Student: An arginine stands out at this site on the target, a bacterial cytoplasmic protein, beside a largely hydrophobic strand.

The target: MKQKLLFLVFTDDACRQNHAFMYALECHALGHKVRLILEGPATACLNRLAEGGNFSQLFKRAKDSGLLEGACKTASGGCSTNEKDRDVAKIAGKEGLRLISDLDGHAGIGRFVESGYQIMIF

The starting minibinder: GRESLEERYIRLAERLADEFFRKYGDSPESHAVWFELNLIMARSQGDFFRDPARYARRIRRELDRLVREARRRS

Folding the sequences together gives this model.
């Protein structure tokens, strides 16, 4: 039976981030409905996209497959007046990644739980 | 502010992951074990909202079981 999976990525560890994306893509390939949200420290992974390496390829595949729900607006610095802090939010905008602010600037998961999503946390 | 049950669920998972990877490293085998536990947690997430303390104890037992099974295969 197809499952609905929300991949909620918090870790700032690059290896754990890579594996979260790898598993999200694998679940998608198996026919599950998959969405992925970048939260907290994990939003900084967007800074690594310029490197052109393995993570950039995983990110592109997830984006092209429609898995990326968005990134937390507050954690991405989208509400900050400091330009340095807003670099992640600018990258998100360039990539077409939604900045989610369901709970006063933070990404909530309540709507996913109510819709029957199983929450996978990384 | 008072921490919601949703926030407590996320923090349980974060603490378990940090403890697990600190103890066992971040090999491909460790990531597979963590993914399997994640599935167990996600499939039973409703039980957390009914009894968080009992849920946490059960999930720690499941992790111990998964680690033992992985080591027997090595």
């Amino acid at each position: 039976m197809k499952q609905k999976l929300l991949f909620l990525v918090f870790t700032d560890d690059a290896c754990r981030q890579n594996h979260a994306f790898m598993y999200a893509l694998e679940c998608h390939a198996l026919g599950h409905k998959v969405r992925l949200i970048l939260e907290g420290p994990a939003t900084a992974c967007l800074n690594r996209l310029a490197e052109g390496g393995n993570f950039s390829q995983l990110f592109k595949r997830a984006k092209d497959s429609g898995l990326l729900e968005g990134a937390c607006k507050t954690a991405s610095g989208g509400c900050s007046t400091n330009e340095k802090d807003r670099d992640v939010a600018k990258i998100a905008g360039k990539e077409g990644l939604r900045l989610i602010s369901d709970l006063d600037g933070h990404a909530g998961i309540g709507r996913f739980v109510e819709s029957g999503y199983q929450i996978m946390i990384f | 502010g008072r921490e919601s049950l949703e926030e407590r669920y996320i923090r349980l998972a974060e603490r378990l992951a940090d403890e697990f990877f600190r103890k066992y490293g971040d090999s491909p085998e460790s990531h597979a074990v963590w993914f399997e536990l994640n599935l167990i947690m996600a499939r039973s997430q409703g039980d957390f909202f009914r009894d968080p303390a009992r849920y946490a104890r059960r999930i720690r037992r499941e992790l111990d079981r998964l680690v033992r099974e992985a080591r027997r295969r090595s």

How do we judge substitutions?

Tutor: Each candidate is compared with the reference, the best design so far. All structures and outcomes are computed, with no experiment to confirm them.

Student: Binder His31 lies against target Cys15, Arg16 and His19, and binder Phe35 against target Phe7, Tyr23, Cys27 and Met120. Do His31→Arg and Phe35→Tyr leave predicted affinity intact?

Tutor: No, it drops sharply, and the model cannot place the binder reliably. Either substitution could be responsible.

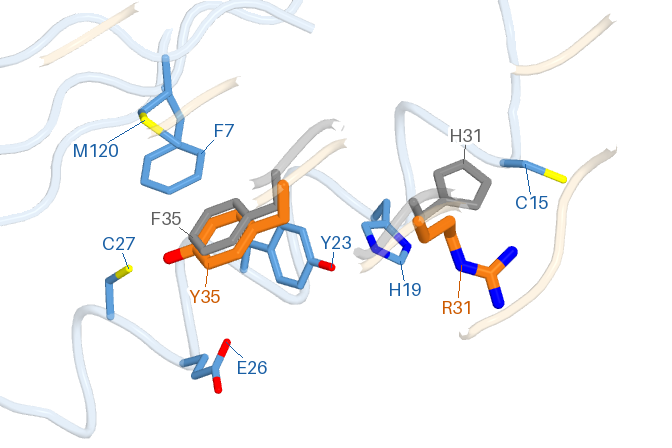
Binder Phe35→Tyr and His31→Arg near target Phe7, His19, Tyr23 and Met120, with old side chains gray, new ones orange and target residues blue. Each close-up shows one of several predicted models, with close polar atoms joined by dashes; the text goes by what most predictions agree on, which may be fewer bonds.

Student: Would His31→Phe alone, beside that same target trio, be expected to bind less well?

Tutor: Yes, far less well, with no dependable pose. Histidine's smaller, polar ring may suit this spot better.

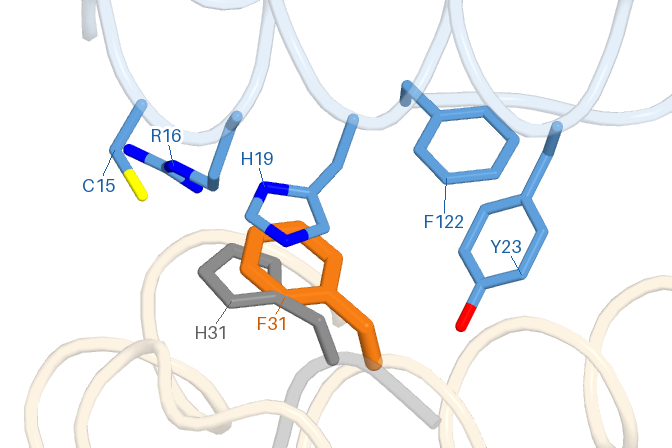
Binder His31→Phe near target Cys15, Arg16 and His19.

Student: Would Phe35→Val, in the target's Phe7 and Tyr23 patch, change predicted binding?

Tutor: Yes, it is much weaker, and the placement is uncertain. Valine probably cannot fill the space the ring occupies.

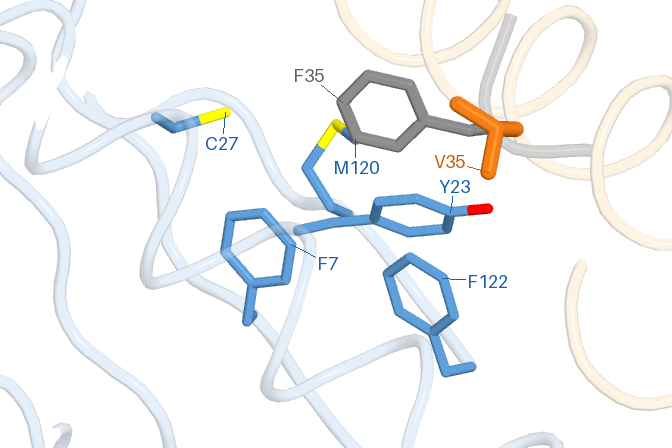
Binder Phe35→Val near target Phe7, Tyr23 and Met120.

Student: Does the larger Phe35→Ile preserve modelled affinity at that patch?

Tutor: No, it falls steeply, again without a convincing pose. Being hydrophobic seems insufficient: a flat ring's shape and reach may matter too.

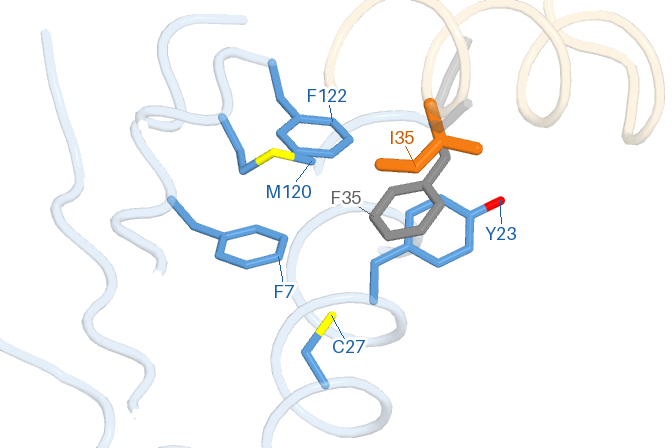
Binder Phe35→Ile near target Phe7, Tyr23 and Met120.

Student: Binder Asp18 forms a salt bridge with target Arg16, while binder Asp26 touches target Cys15 near the like-charged Asp13. Would Asp18→Trp with Asp26→Phe weaken predicted binding?

Tutor: Yes, greatly. Phe26 rests against target Asp13, Cys15 and Arg16, but Trp18 finds no lasting contact. Losing the salt bridge is a plausible cause, though the pair leaves that open.

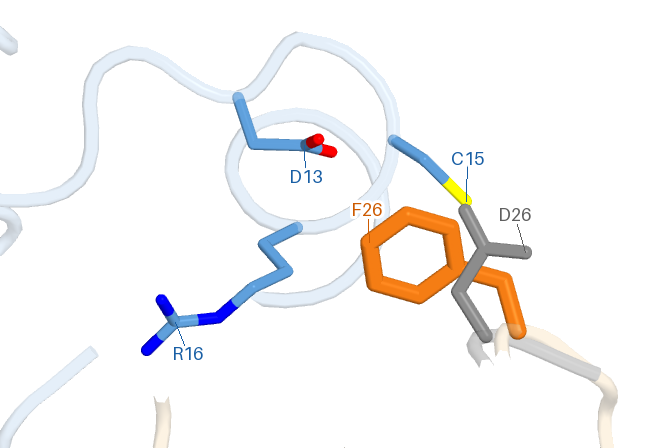
Binder Asp26→Phe near target Asp13, Cys15 and Arg16.

Student: Binder Phe21 also leans on target Arg16. Would Phe21→Tyr be expected to bind any differently?

Tutor: No, essentially no differently, so the reference stays. Tyrosine keeps the contact, and its hydroxyl apparently adds little.

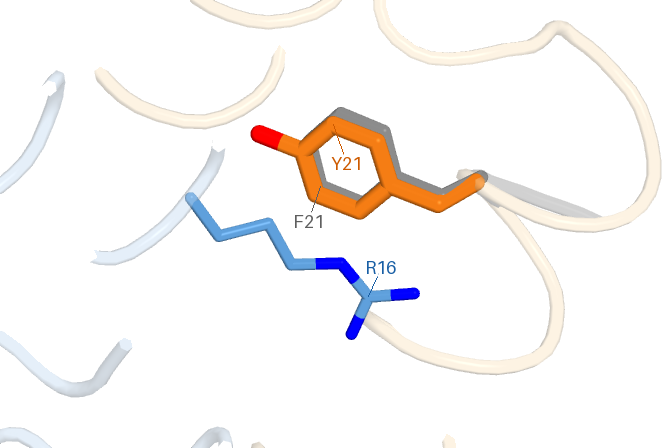
Binder Phe21→Tyr beside target Arg16.

Student: Binder Glu6 touches target Ile109 and hydrogen-bonds to its backbone. Does predicted affinity survive Glu6→Tyr?

Tutor: Yes, about unchanged, and Glu6 stays. Tyrosine lies against target Ile109 and Val113, perhaps making up for the lost hydrogen bond.

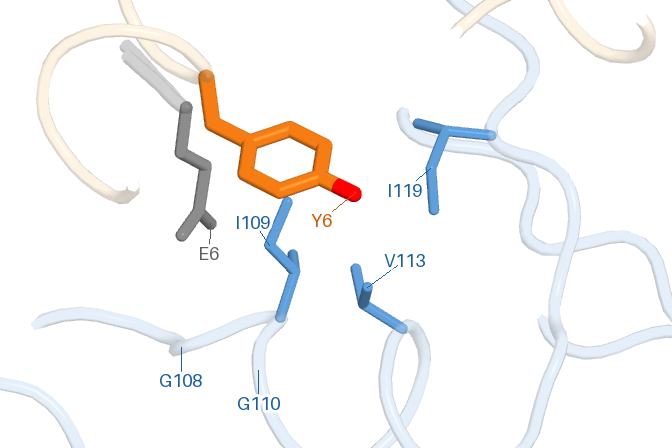
Binder Glu6→Tyr near target Ile109 and Val113.

Student: Would Asp26→Tyr, replacing the acid near target Asp13 and Cys15, be expected to bind less well?

Tutor: No, better, and it becomes the reference. Tyr26 nestles against target Asp13, Cys15 and Arg16, hydrogen-bonding to both charged residues. Trading repulsion for hydrogen bonds likely helps.

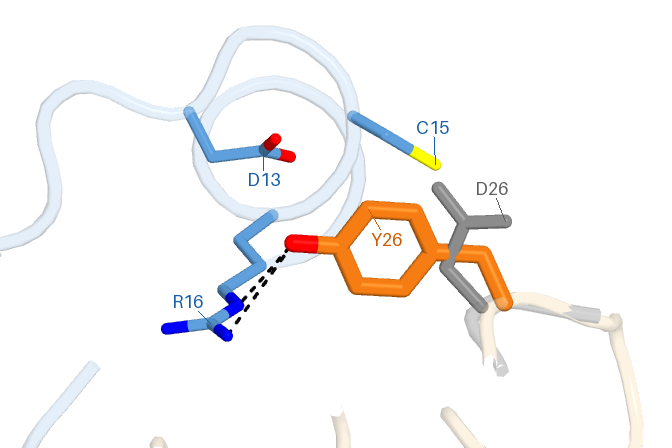
Binder Asp26→Tyr near target Asp13, Cys15 and Arg16.

Student: Binder Glu14 touches target Phe10, and binder Phe35 now meets target Phe7, Tyr23, Met120 and Phe122. Would Glu14→Ser with Phe35→Leu alter predicted binding?

Tutor: Yes, it weakens greatly, with no trustworthy pose. Earlier results make the missing ring a suspect, but serine could contribute.

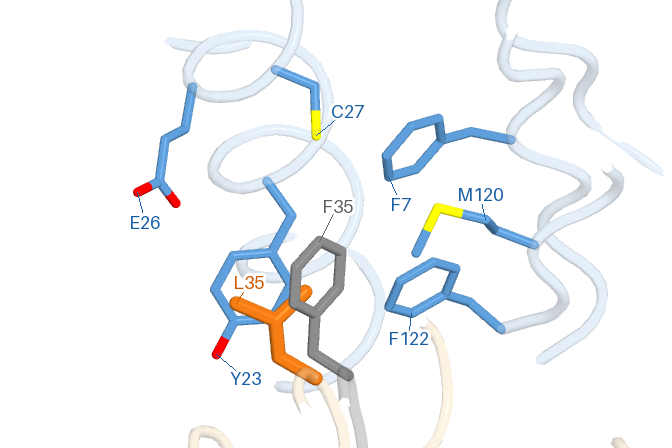
Binder Phe35→Leu near target Phe7, Tyr23, Met120 and Phe122.

Student: Binder Arg43 only grazes target Gln118. Does Arg43→Met leave computed affinity intact?

Tutor: No, it drops sharply. Methionine reaches target Gln3 and Gln118, while binder Trp34 loses contact with target Phe122. That may matter, but the contacts do not readily explain so large a fall.

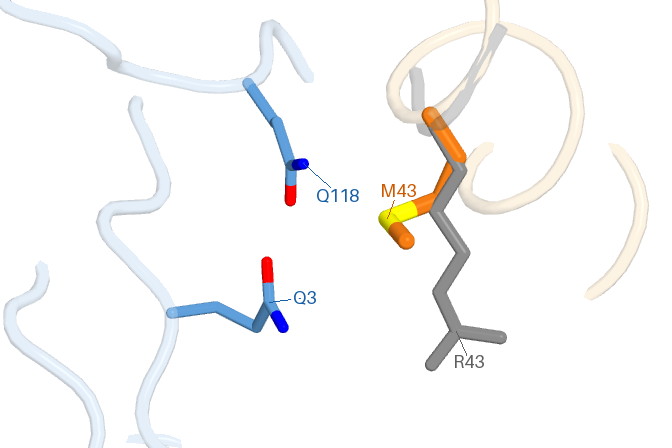
Binder Arg43→Met near target Gln3 and Gln118.

Student: Would Glu14→Leu, against target Phe10, lower predicted affinity?

Tutor: No, it raises it, making this the reference. Leucine touches both target Phe10 and Ile121, hydrophobic neighbours that probably suit it better than a carboxylate. The gain comes despite binder Tyr26 losing its hydrogen bond to target Arg16.

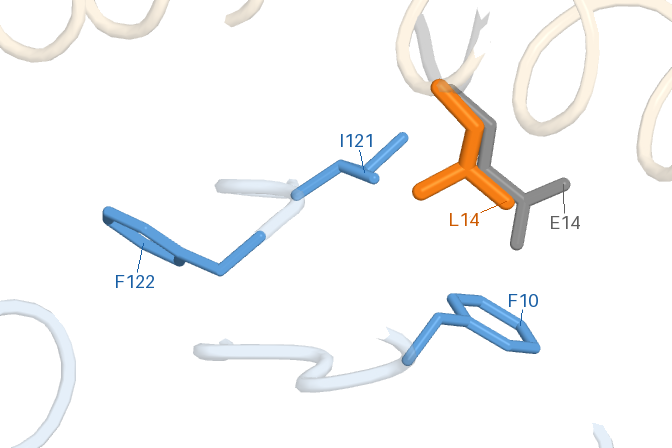
Binder Glu14→Leu near target Phe10 and Ile121.

Student: Binder Glu6 rests on target Ile109, and binder Phe21 on target Arg16. Would Glu6→Asp with Phe21→Met be expected to bind differently?

Tutor: Yes, more weakly. Asp6 has no stable contact, and Met21 only brushes Arg16. Binder Leu5 picks up target Ile109 and Ile119, but binder Gln45 loses its hydrogen bond to the Ile119 backbone. Either the shorter reach or the missing ring could be costly.

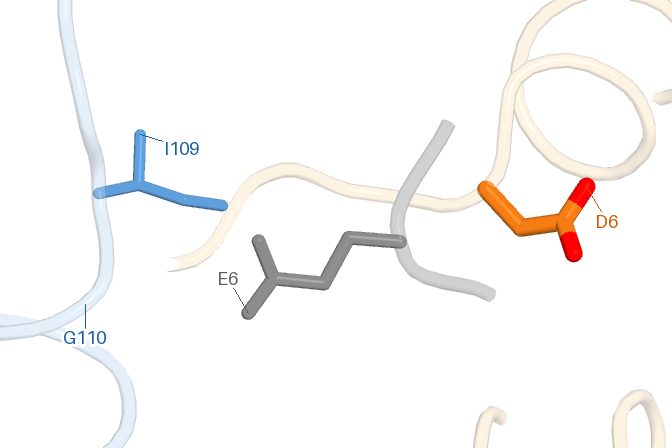
Binder Glu6→Asp near target Ile109 and Gly110.

Student: With binder Glu6 on target Ile109 and binder Phe35 on target Phe7, Tyr23 and Met120, do Glu6→Ala and Phe35→His preserve predicted affinity?

Tutor: No, it falls steeply, and no reliable pose emerges. A polar ring may suit that hydrophobic patch poorly, though alanine's share is unknown.

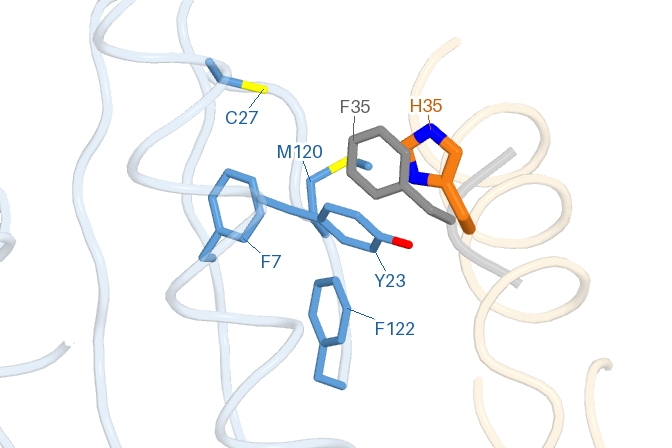
Binder Phe35→His near target Phe7, Tyr23 and Met120.

Student: Binder Tyr9 sits against target Ile121. Would Tyr9→Phe be expected to bind less well?

Tutor: No, about as well, and Tyr9 stays. The ring still meets Ile121, suggesting the hydroxyl is dispensable.

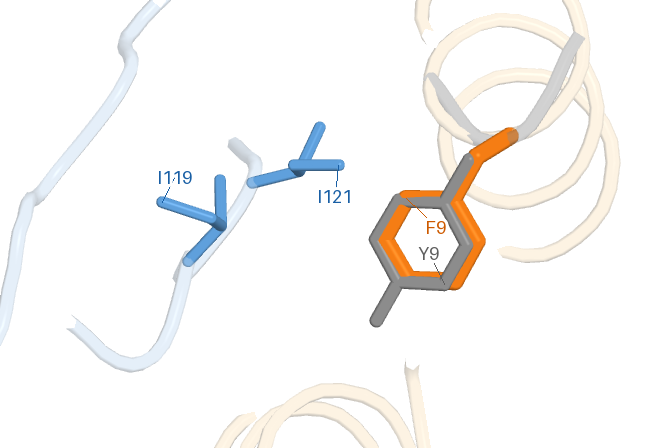
Binder Tyr9→Phe near target Ile119 and Ile121.

Student: Binder Tyr26 hydrogen-bonds to target Asp13 and also touches Cys15 and Arg16. Binder Gln45 hydrogen-bonds to the backbone of target Tyr117 and Ile119. Would Tyr26→Gln with Gln45→Arg shift predicted binding?

Tutor: Yes, it strengthens, and both enter the reference. Gln26 keeps the Asp13 bond, touches Cys15 and Arg16, and adds a bond to the Arg16 backbone. Arg45 gives up glutamine's hydrogen bonds and lies against Ile119. An amide that both donates and accepts may suit position 26, but neither substitution can be credited alone.

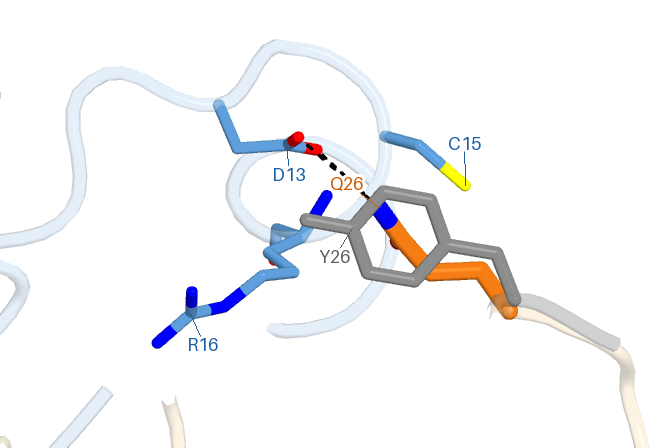
Binder Tyr26→Gln near target Asp13, Cys15 and Arg16.

Student: Binder Leu14 touches target Phe10 and Ile121. Does Leu14→Phe leave modelled affinity intact?

Tutor: No, it drops. The ring meets target Phe10 and Thr11 but loses Ile121. Of the residues modelled here only leucine bridges Phe10 and Ile121, so fit seems to matter more than bulk.

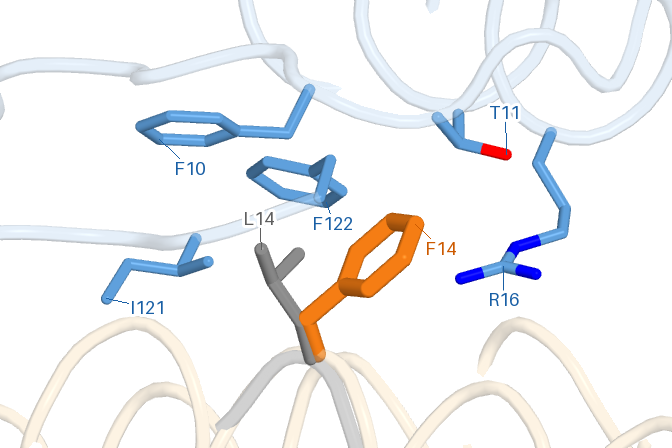
Binder Leu14→Phe near target Phe10, Thr11 and Ile121.

Student: Which design comes out best?

Tutor: The one carrying Glu14→Leu, Asp26→Gln and Gln45→Arg. It is predicted to bind far better than the start, with a confidently modelled interface.

Its sequence: GRESLEERYIRLALRLADEFFRKYGQSPESHAVWFELNLIMARSRGDFFRDPARYARRIRRELDRLVREARRRS

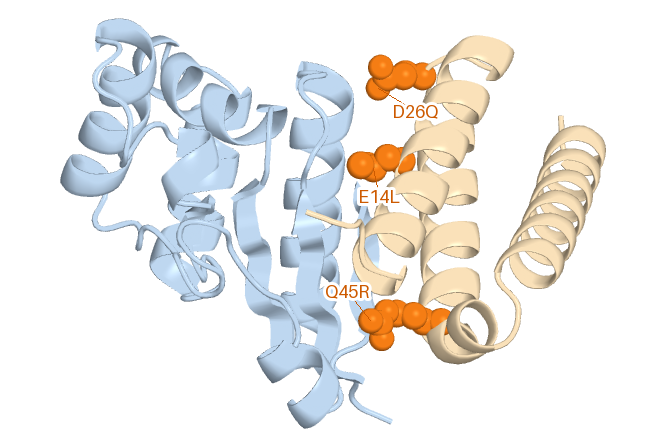
The final complex, with the target pale blue, the binder pale orange and side chains that differ from the start as orange spheres.

Student: So what does this target want from a binder?

Tutor: The predictions favor covering its hydrophobic surface with well-fitted side chains: binder Phe35 against target Phe7, Tyr23 and Met120, binder Leu14 across target Phe10 and Ile121, and either tyrosine or phenylalanine at binder position 9. Binder Trp34 and Asn38 hydrogen-bond to the target's Ile121 backbone, though neither is varied here.

Around target Arg16, they favor binder His31, an aromatic ring at 21 and a neutral hydrogen-bonding residue at 26. Keeping the salt bridge from binder Asp18 looks prudent, and Arg45 has support only alongside Gln26. Binder position 6 accepts glutamate or tyrosine.

They argue against valine or isoleucine at binder position 35, phenylalanine at 14 or 31, an acid facing target Asp13, and methionine at 43, even though binder Arg43 hardly meets the target.